# Mutating a minibinder against a Rieske domain-containing protein

The target was a Rieske domain-containing protein from Bacteroidota.

Target sequence: MHMGLFFNHIKRIAFFSLFILFIQGCSKEDRHPVPLVPVEFRINTEFQYIELNSIGGWVNVYGGFGGIVIYRMSVDEFTAFDRACPVHPYDQEARLVVEDPPIARCNVCESTYLLLDGSPVSGPARHPLRQYRTVYSEPYLFVTNY

Starting binder sequence: MIRKLLKILIYLYFKKKVTKNEIKEIYKEYEKIKGKDKKKRLEFYKKILKKNKIAAKYIKKVLLQ

The predicted pose of the binder on its target:
Amino acid sequence: MHMGLFFNHIKRIAFFSLFILFIQGCSKEDRHPVPLVPVEFRINTEFQYIELNSIGGWVNVYGGFGGIVIYRMSVDEFTAFDRACPVHPYDQEARLVVEDPPIARCNVCESTYLLLDGSPVSGPARHPLRQYRTVYSEPYLFVTNY
Amino acid sequence: MIRKLLKILIYLYFKKKVTKNEIKEIYKEYEKIKGKDKKKRLEFYKKILKKNKIAAKYIKKVLLQ
Repeated sequence: MHMGLFFNHIKRIAFFSLFILFIQGCSKEDRHPVPLVPVEFRINTEFQYIELNSIGGWVNVYGGFGGIVIYRMSVDEFTAFDRACPVHPYDQEARLVVEDPPIARCNVCESTYLLLDGSPVSGPARHPLRQYRTVYSEPYLFVTNY
Repeated sequence: MIRKLLKILIYLYFKKKVTKNEIKEIYKEYEKIKGKDKKKRLEFYKKILKKNKIAAKYIKKVLLQ
């Protein structure tokens, strides 16, 4: 029995297996509990949504899976998140409310999230909010999921 | 009280005196004592003082009013 040929086959199998594991571990497949839907729009932060003129201001807009909340972090930085709660995204009664910015709260399970980055703060939440990409070119804010 | 507290924490965040994780931890501790008496608010203040003396300095008035 040629041990050299057997070892060469094992090396090739091990290399393939390692490469397959890295590919699966680096998958870009969307596993977020809130479904991905098309989002692409532009808003005027000066005239259309005056709440966004102020740092710390926020608005709810239509779009995304469960609506979108937009928050102004600084003079040139915004965040945008789907209003569907990641704990139970298909419960149409469960939407984020902003009573005390920058905290958003699910009105059903009481999970809380930070509007600075969408991360969970308290309650049953385990996933961050579904975040949309924002690009600001004063006075326009572009919100996309690409 | 919570709105004033959060406004202070956001101000300090922009000044790089508190982190996002500190904001989350302070908010979680506040949730445990909201609606409680002054003794509980003092205990909360002391916890913040151990973690971040600058944040504690700014929130003291809000908590002890």

All structures and outcomes here were computed rather than measured, and real binding may differ.

## Lysine 24 to phenylalanine

Changing the binder's lysine 24 to phenylalanine was expected to reduce affinity greatly. In the parent, initially the starting design, this helix 2 lysine lay against target Leu114 and Val121 and hydrogen-bonded to Ser119. Phenylalanine offered hydrophobic surface without a polar tip, a possible reason why the mutant could not be placed reliably on the target.

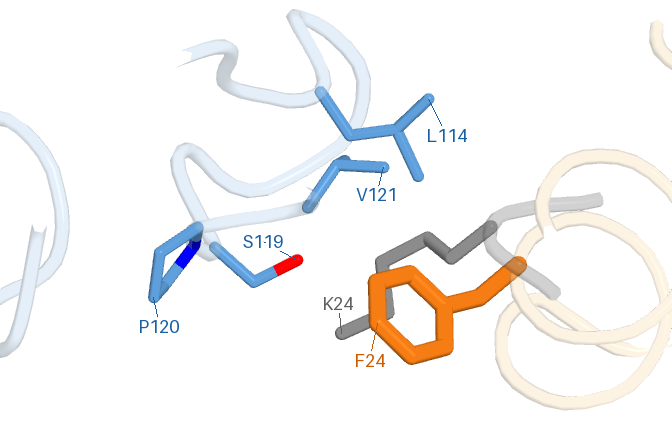
Lysine 24 to phenylalanine, with the old side chain gray, the new one orange, and target Leu114, Ser119 and Val121 blue. Only one of the repeated predictions is pictured each time, with dashes for its possible hydrogen bonds; a bond that most other predictions lack is treated as absent in the text.

## Lysine 20 to tyrosine

Tyrosine at binder position 20, also on helix 2, was expected to reduce affinity sharply. The lysine had touched target Leu114 and Leu116 and formed a salt bridge with Asp117. No dependable binding arrangement emerged, perhaps because a rigid ring fitted poorly there.

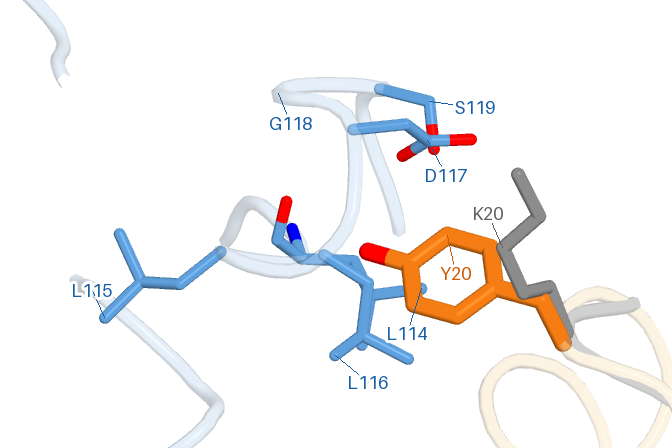
Lysine 20 to tyrosine, overlaid on the parent complex near target Leu114, Leu116 and Asp117.

## Leucine 6 to tyrosine and lysine 20 to isoleucine

Together, tyrosine at binder position 6 and isoleucine at 20 were expected to reduce affinity greatly. Leu6, on helix 1, had nestled against target Asp100, Pro102 and Ile103, while Lys20 had paired with target Asp117. The mutant's placement was uncertain, and the two effects could not be separated.

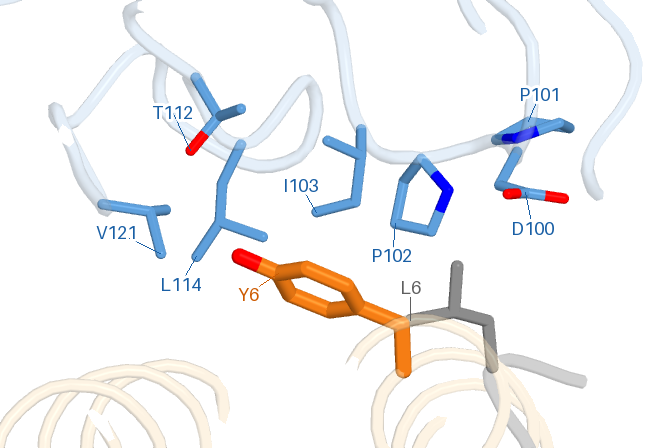
Leucine 6 to tyrosine, beside target Asp100, Pro102 and Ile103.

## Isoleucine 10 to tryptophan

A large drop in affinity was expected from tryptophan at binder position 10. The helix 1 isoleucine had rested on target Pro102 and Leu116. The indole may have been too bulky for this hydrophobic patch, although its contacts could not be established.

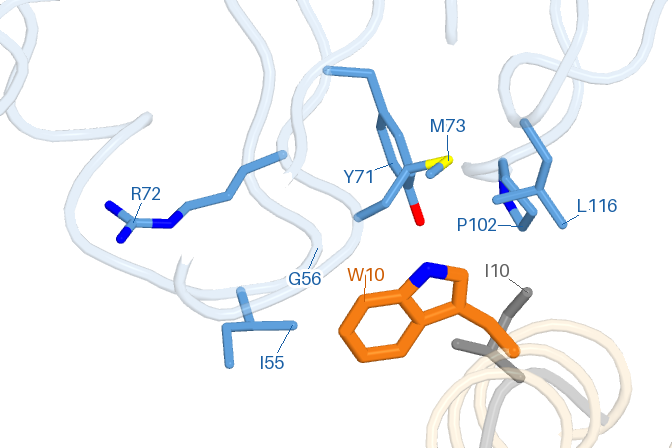
Isoleucine 10 to tryptophan, among target Tyr71, Pro102 and Leu116.

## Leucine 6 to isoleucine

Swapping the binder's Leu6 for its isomer was expected to reduce affinity severely. The mutant had no well-defined position on the target. Isoleucine's branch, nearer the backbone, possibly spoiled the fit against target Asp100, Pro102 and Ile103, suggesting that hydrophobicity alone was insufficient.

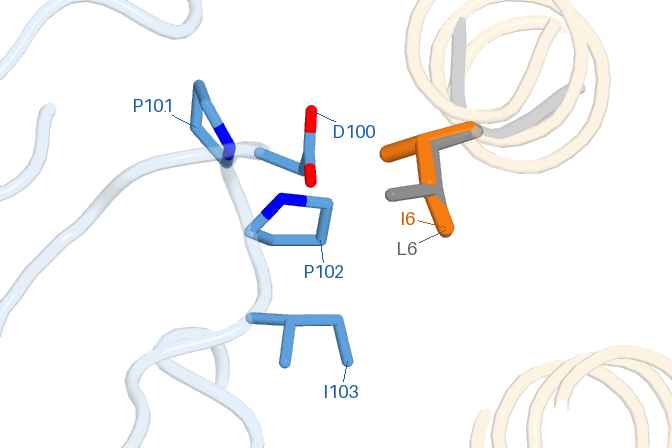
Leucine 6 to isoleucine, superimposed on the parent complex beside target Asp100, Pro102 and Ile103.

## Tyrosine 27 to isoleucine

With isoleucine at binder position 27, expected affinity fell steeply. The tyrosine had extended from helix 2 to target Ile103 and Thr112. A shorter side chain may have failed to span that surface, but the modelled complex was too uncertain to tell.

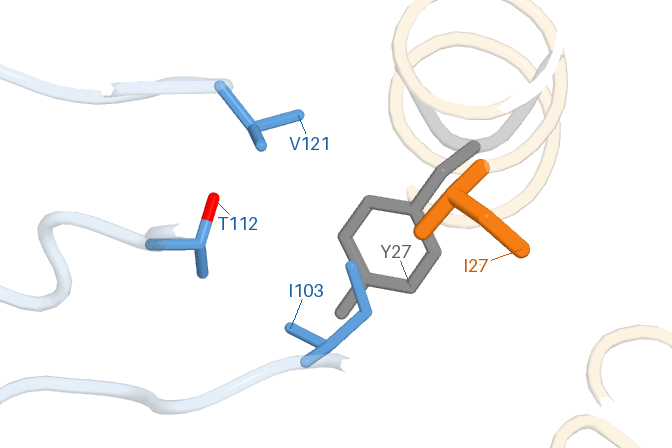
Tyrosine 27 to isoleucine, overlaid on the parent complex near target Ile103, Thr112 and Val121.

## Lysine 28 to methionine

Methionine in place of the binder's Lys28 was expected to reduce affinity. This helix 2 lysine had leaned on target Val121, whereas the mutant could not be positioned with confidence. Methionine kept a flexible chain, so losing the charge may have mattered, though the lysine had made no salt bridge to the target.

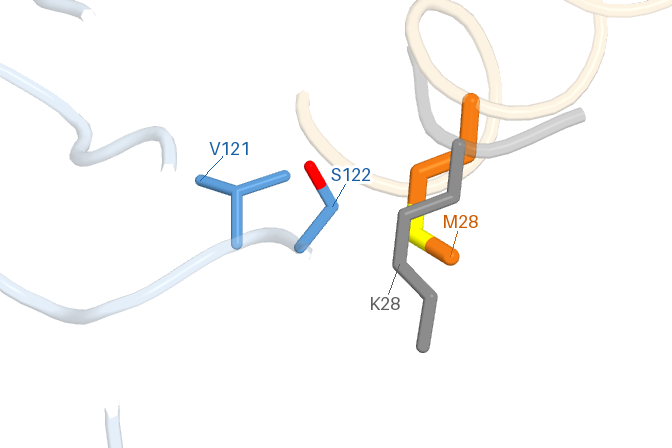
Lysine 28 to methionine, next to target Val121 and Ser122.

## Isoleucine 10 to tyrosine

Tyrosine at binder position 10 was expected to reduce affinity greatly. No trustworthy contacts replaced those with target Pro102 and Leu116. Taken with the tryptophan mutant, this suggested that the patch accommodated large aromatic rings poorly.

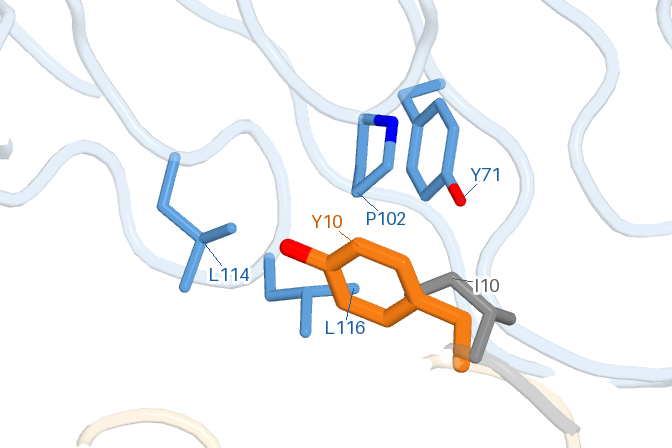
Isoleucine 10 to tyrosine, laid over the parent complex near target Tyr71, Pro102 and Leu116.

## Tyrosine 27 to tryptophan

Enlarging the binder's Tyr27 to tryptophan was expected to reduce affinity. Whether the new ring still met target Ile103 and Thr112 was unresolved. With both a smaller and a larger replacement disfavored, tyrosine's particular shape or hydroxyl seemed to matter.

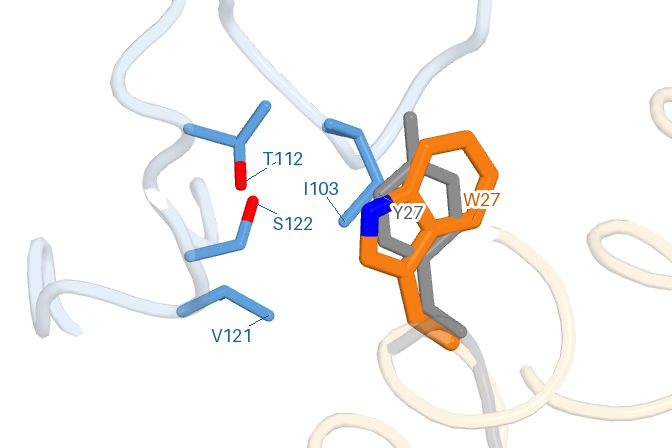
Tyrosine 27 to tryptophan, facing target Ile103, Thr112 and Val121.

## Lysine 28 to tryptophan

Much lower affinity was expected with tryptophan at binder position 28. The parent's contact with target Val121 gave way to an uncertain arrangement. Like methionine, tryptophan removed the charge, and its bulk may have added to the cost.

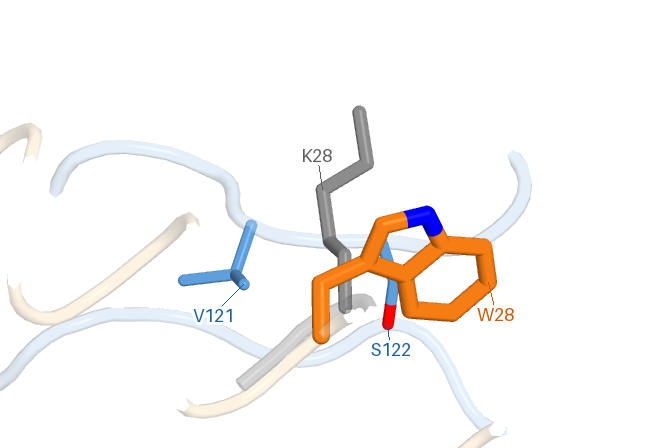
Lysine 28 to tryptophan, alongside target Val121 and Ser122.

## Lysine 24 to aspartate and glutamate 31 to threonine

Combining aspartate at binder position 24 with threonine at 31 was expected to reduce affinity sharply. On helix 2, Lys24 had hydrogen-bonded to target Ser119, and Glu31 to target Ser122. The shorter replacements may have lacked the reach, but no reliable complex emerged, and neither could be blamed individually.

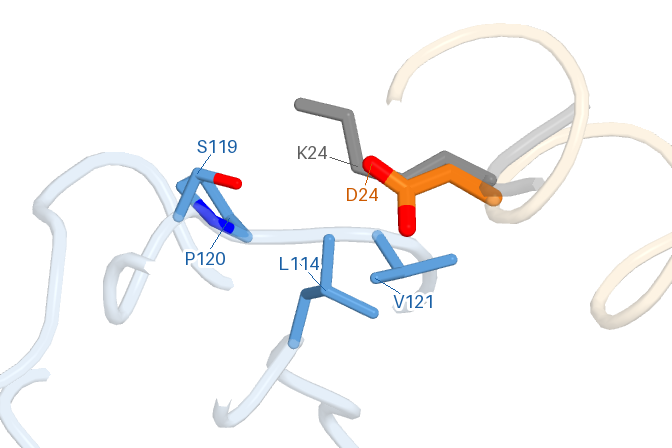
Lysine 24 to aspartate, overlaid on the parent complex near target Leu114, Ser119 and Val121.

## Isoleucine 23 to valine and lysine 24 to phenylalanine

Valine at binder position 23 with phenylalanine at 24 was expected to reduce affinity greatly. Ile23, on helix 2, had only grazed target Leu114 and Leu116. Trimming it did not rescue the phenylalanine mutant, whose placement remained doubtful.

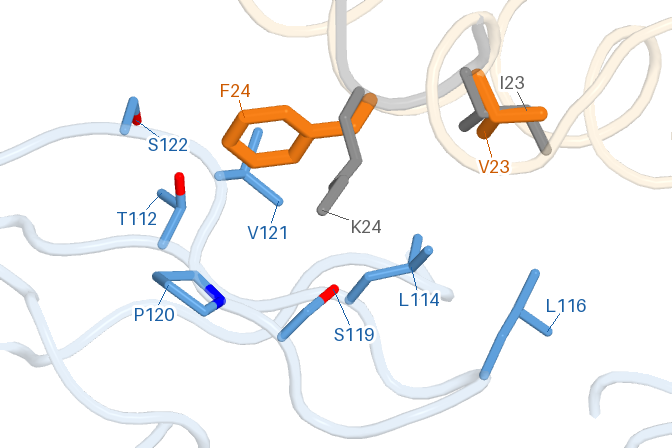
Isoleucine 23 to valine and lysine 24 to phenylalanine, superimposed on the parent complex near target Leu114, Leu116 and Val121.

## Phenylalanine 14 to arginine

Arginine at binder position 14, on helix 1, was expected to enhance affinity greatly. Phenylalanine had contacted target Met73, whereas arginine lay against target Ile55. Its long chain and charged tip plausibly suited this spot by combining nonpolar contact with the ability to hydrogen-bond. This mutant became the parent.

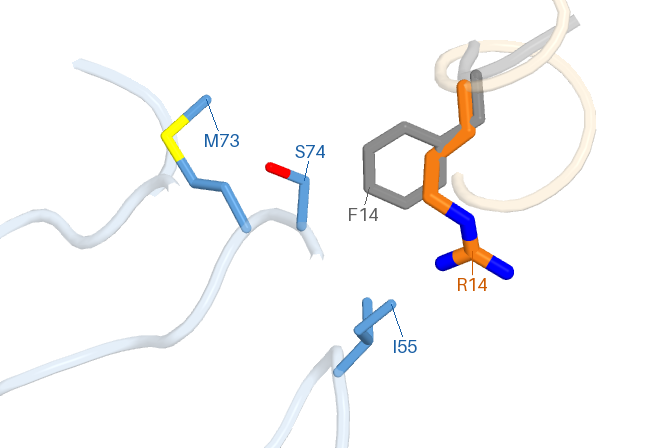
Phenylalanine 14 to arginine, near target Ile55, Met73 and Ser74.

## Tyrosine 27 to tryptophan, with Arg14 present

In the new parent, tryptophan at position 27 was expected to reduce affinity sharply. Tyrosine had covered target Ile103, Thr112 and Val121, and tryptophan traded Thr112 for Asp100. Meanwhile, binder Arg3 lost its salt bridge to target Asp100, and binder Leu6 lost contact with target Ile103. The larger ring apparently disturbed the neighboring helix's interactions.

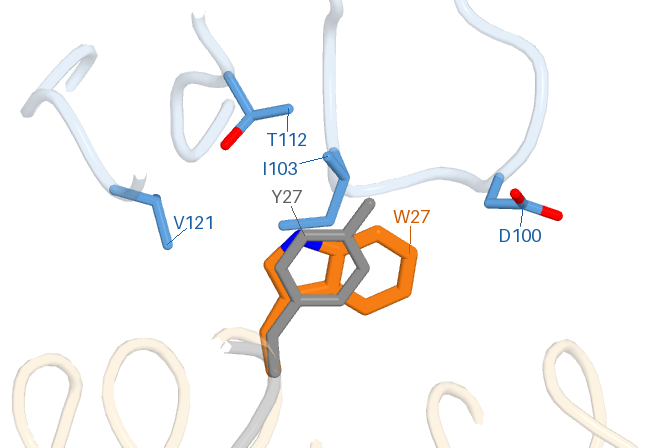
Tyrosine 27 to tryptophan, among target Asp100, Ile103, Thr112 and Val121.

## Glutamate 31 to serine

Shortening the binder's Glu31 to serine was expected to reduce affinity greatly. Glutamate had hydrogen-bonded to target Ser122, while serine made no lasting contact. That bond was not necessarily the cause, since the lost charge or serine's weaker preference for helices could also have contributed.

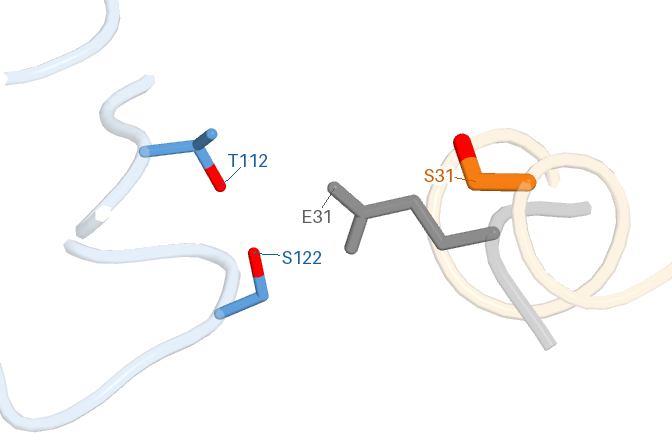
Glutamate 31 to serine, opposite target Thr112 and Ser122.

## Lysine 20 to alanine

Alanine at binder position 20 was expected to leave affinity about unchanged, and it was not kept. It merely brushed target Leu114 and Asp117, without the salt bridge. Binder Tyr27 also lost contact with target Thr112, and binder Glu31 its bond to target Ser122. These interactions therefore seemed dispensable, pointing to shape as the earlier problem with tyrosine at position 20.

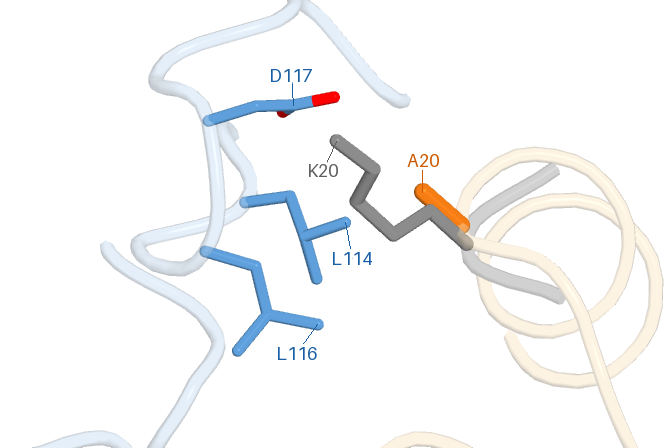
Lysine 20 to alanine, beside target Leu114, Leu116 and Asp117.

## Isoleucine 10 to methionine

Methionine at binder position 10 was expected to enhance affinity. It met the same target residues as isoleucine, Pro102 and Leu116, so new partners did not explain the gain. Its flexible, unbranched chain may have settled onto them better than a branched chain or ring. Met10 joined Arg14 in the parent.

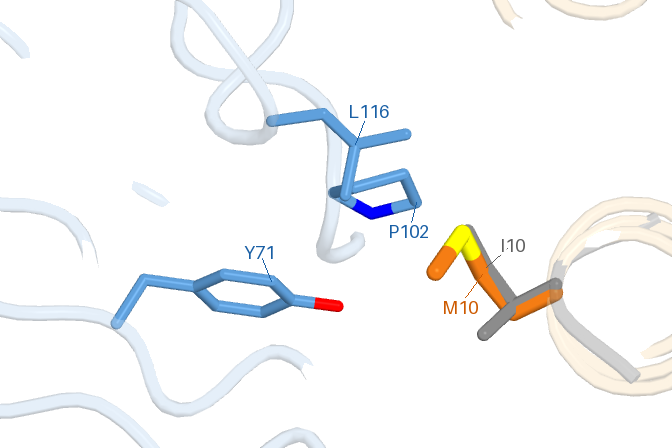
Isoleucine 10 to methionine, near target Tyr71, Pro102 and Leu116.

## Isoleucine 2 to valine

Essentially unchanged affinity was expected from valine at binder position 2, early in helix 1. Valine sat against target Asp100, which isoleucine had only skimmed. Binder Lys28 gained contact with target Ser122, but binder Glu31 lost its bond to that serine, and binder Tyr27 left target Thr112. The parent was retained.

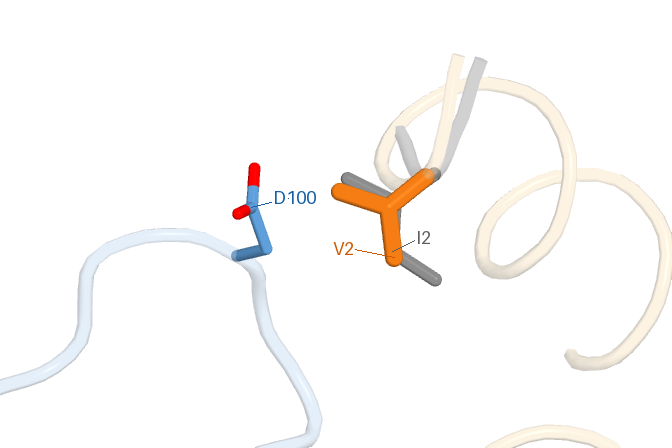
Isoleucine 2 to valine, next to target Asp100.

## Methionine 1 to aspartate and isoleucine 2 to valine

Aspartate at binder position 1 together with valine at 2 was expected to enhance affinity, and both were kept. Neither residue at position 1, in the terminal loop, contacted the target steadily, and Val2, like isoleucine, only skimmed target Asp100. Binder Tyr27, Lys28 and Glu31 changed contacts as in the preceding mutant.

Because valine alone had been neutral, the gain pointed to Asp1, at least alongside Val2. The contacts did not explain it, though aspartate may have stabilized the start of the helix.

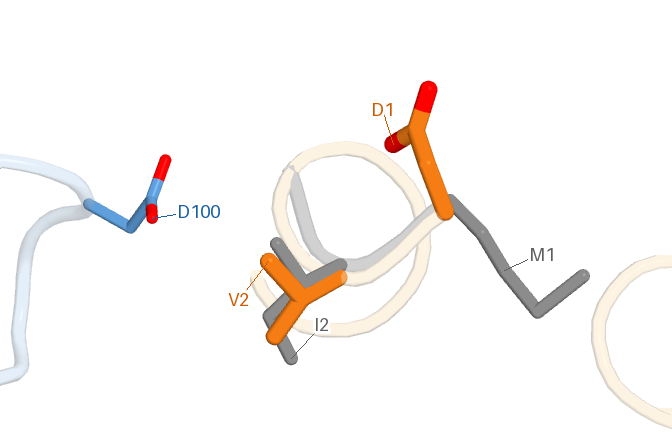
Methionine 1 to aspartate and isoleucine 2 to valine, with target Asp100.

## The final design

The best design carried methionine 1 to aspartate, isoleucine 2 to valine, isoleucine 10 to methionine and phenylalanine 14 to arginine. Together they were expected to enhance affinity greatly over the start, and the interface was confidently predicted.

Final binder sequence: DVRKLLKILMYLYRKKKVTKNEIKEIYKEYEKIKGKDKKKRLEFYKKILKKNKIAAKYIKKVLLQ

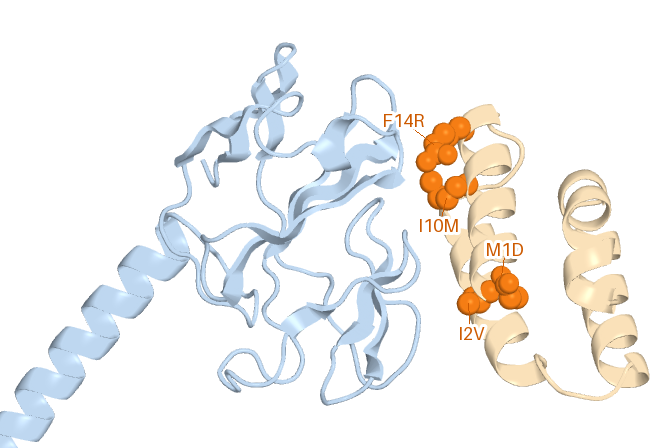
The whole final complex, with the target pale blue, the binder pale orange and the mutated side chains as orange spheres.

## What the predictions favored

On binder helix 1, the predictions favored nonaromatic hydrophobic side chains around target Pro102: Leu6 toward target Ile103, and flexible Met10 toward target Leu116. Arginines flanked them, with Arg3 forming a salt bridge to target Asp100, and Arg14 touching target Ile55 and hydrogen-bonding to the backbone of target Met73. Binder Tyr13 also covered target Leu116, although it and Arg3 were never varied.

On helix 2, they favored Tyr27 against target Ile103 and Val121, with long, charged side chains nearby. Binder Lys24 lay across target Leu114 and Val121 while bonding to Ser119, and binder Lys28 met target Val121 and Ser122. Glutamate was preferred over serine at binder position 31, even though its hydrogen bond was absent from the final complex. Position 20 accepted lysine or alanine, and away from the interface, Asp1 was favored alongside Val2.

The binder substitutions to avoid, by these predictions, were large rings at positions 10, 20, 24 and 28, isoleucine at 6 or 27, tryptophan at 27 and methionine at 28. Adding hydrophobic bulk repeatedly lowered predicted affinity, and this target appeared to prefer closely fitting nonpolar side chains bordered by long, charged ones.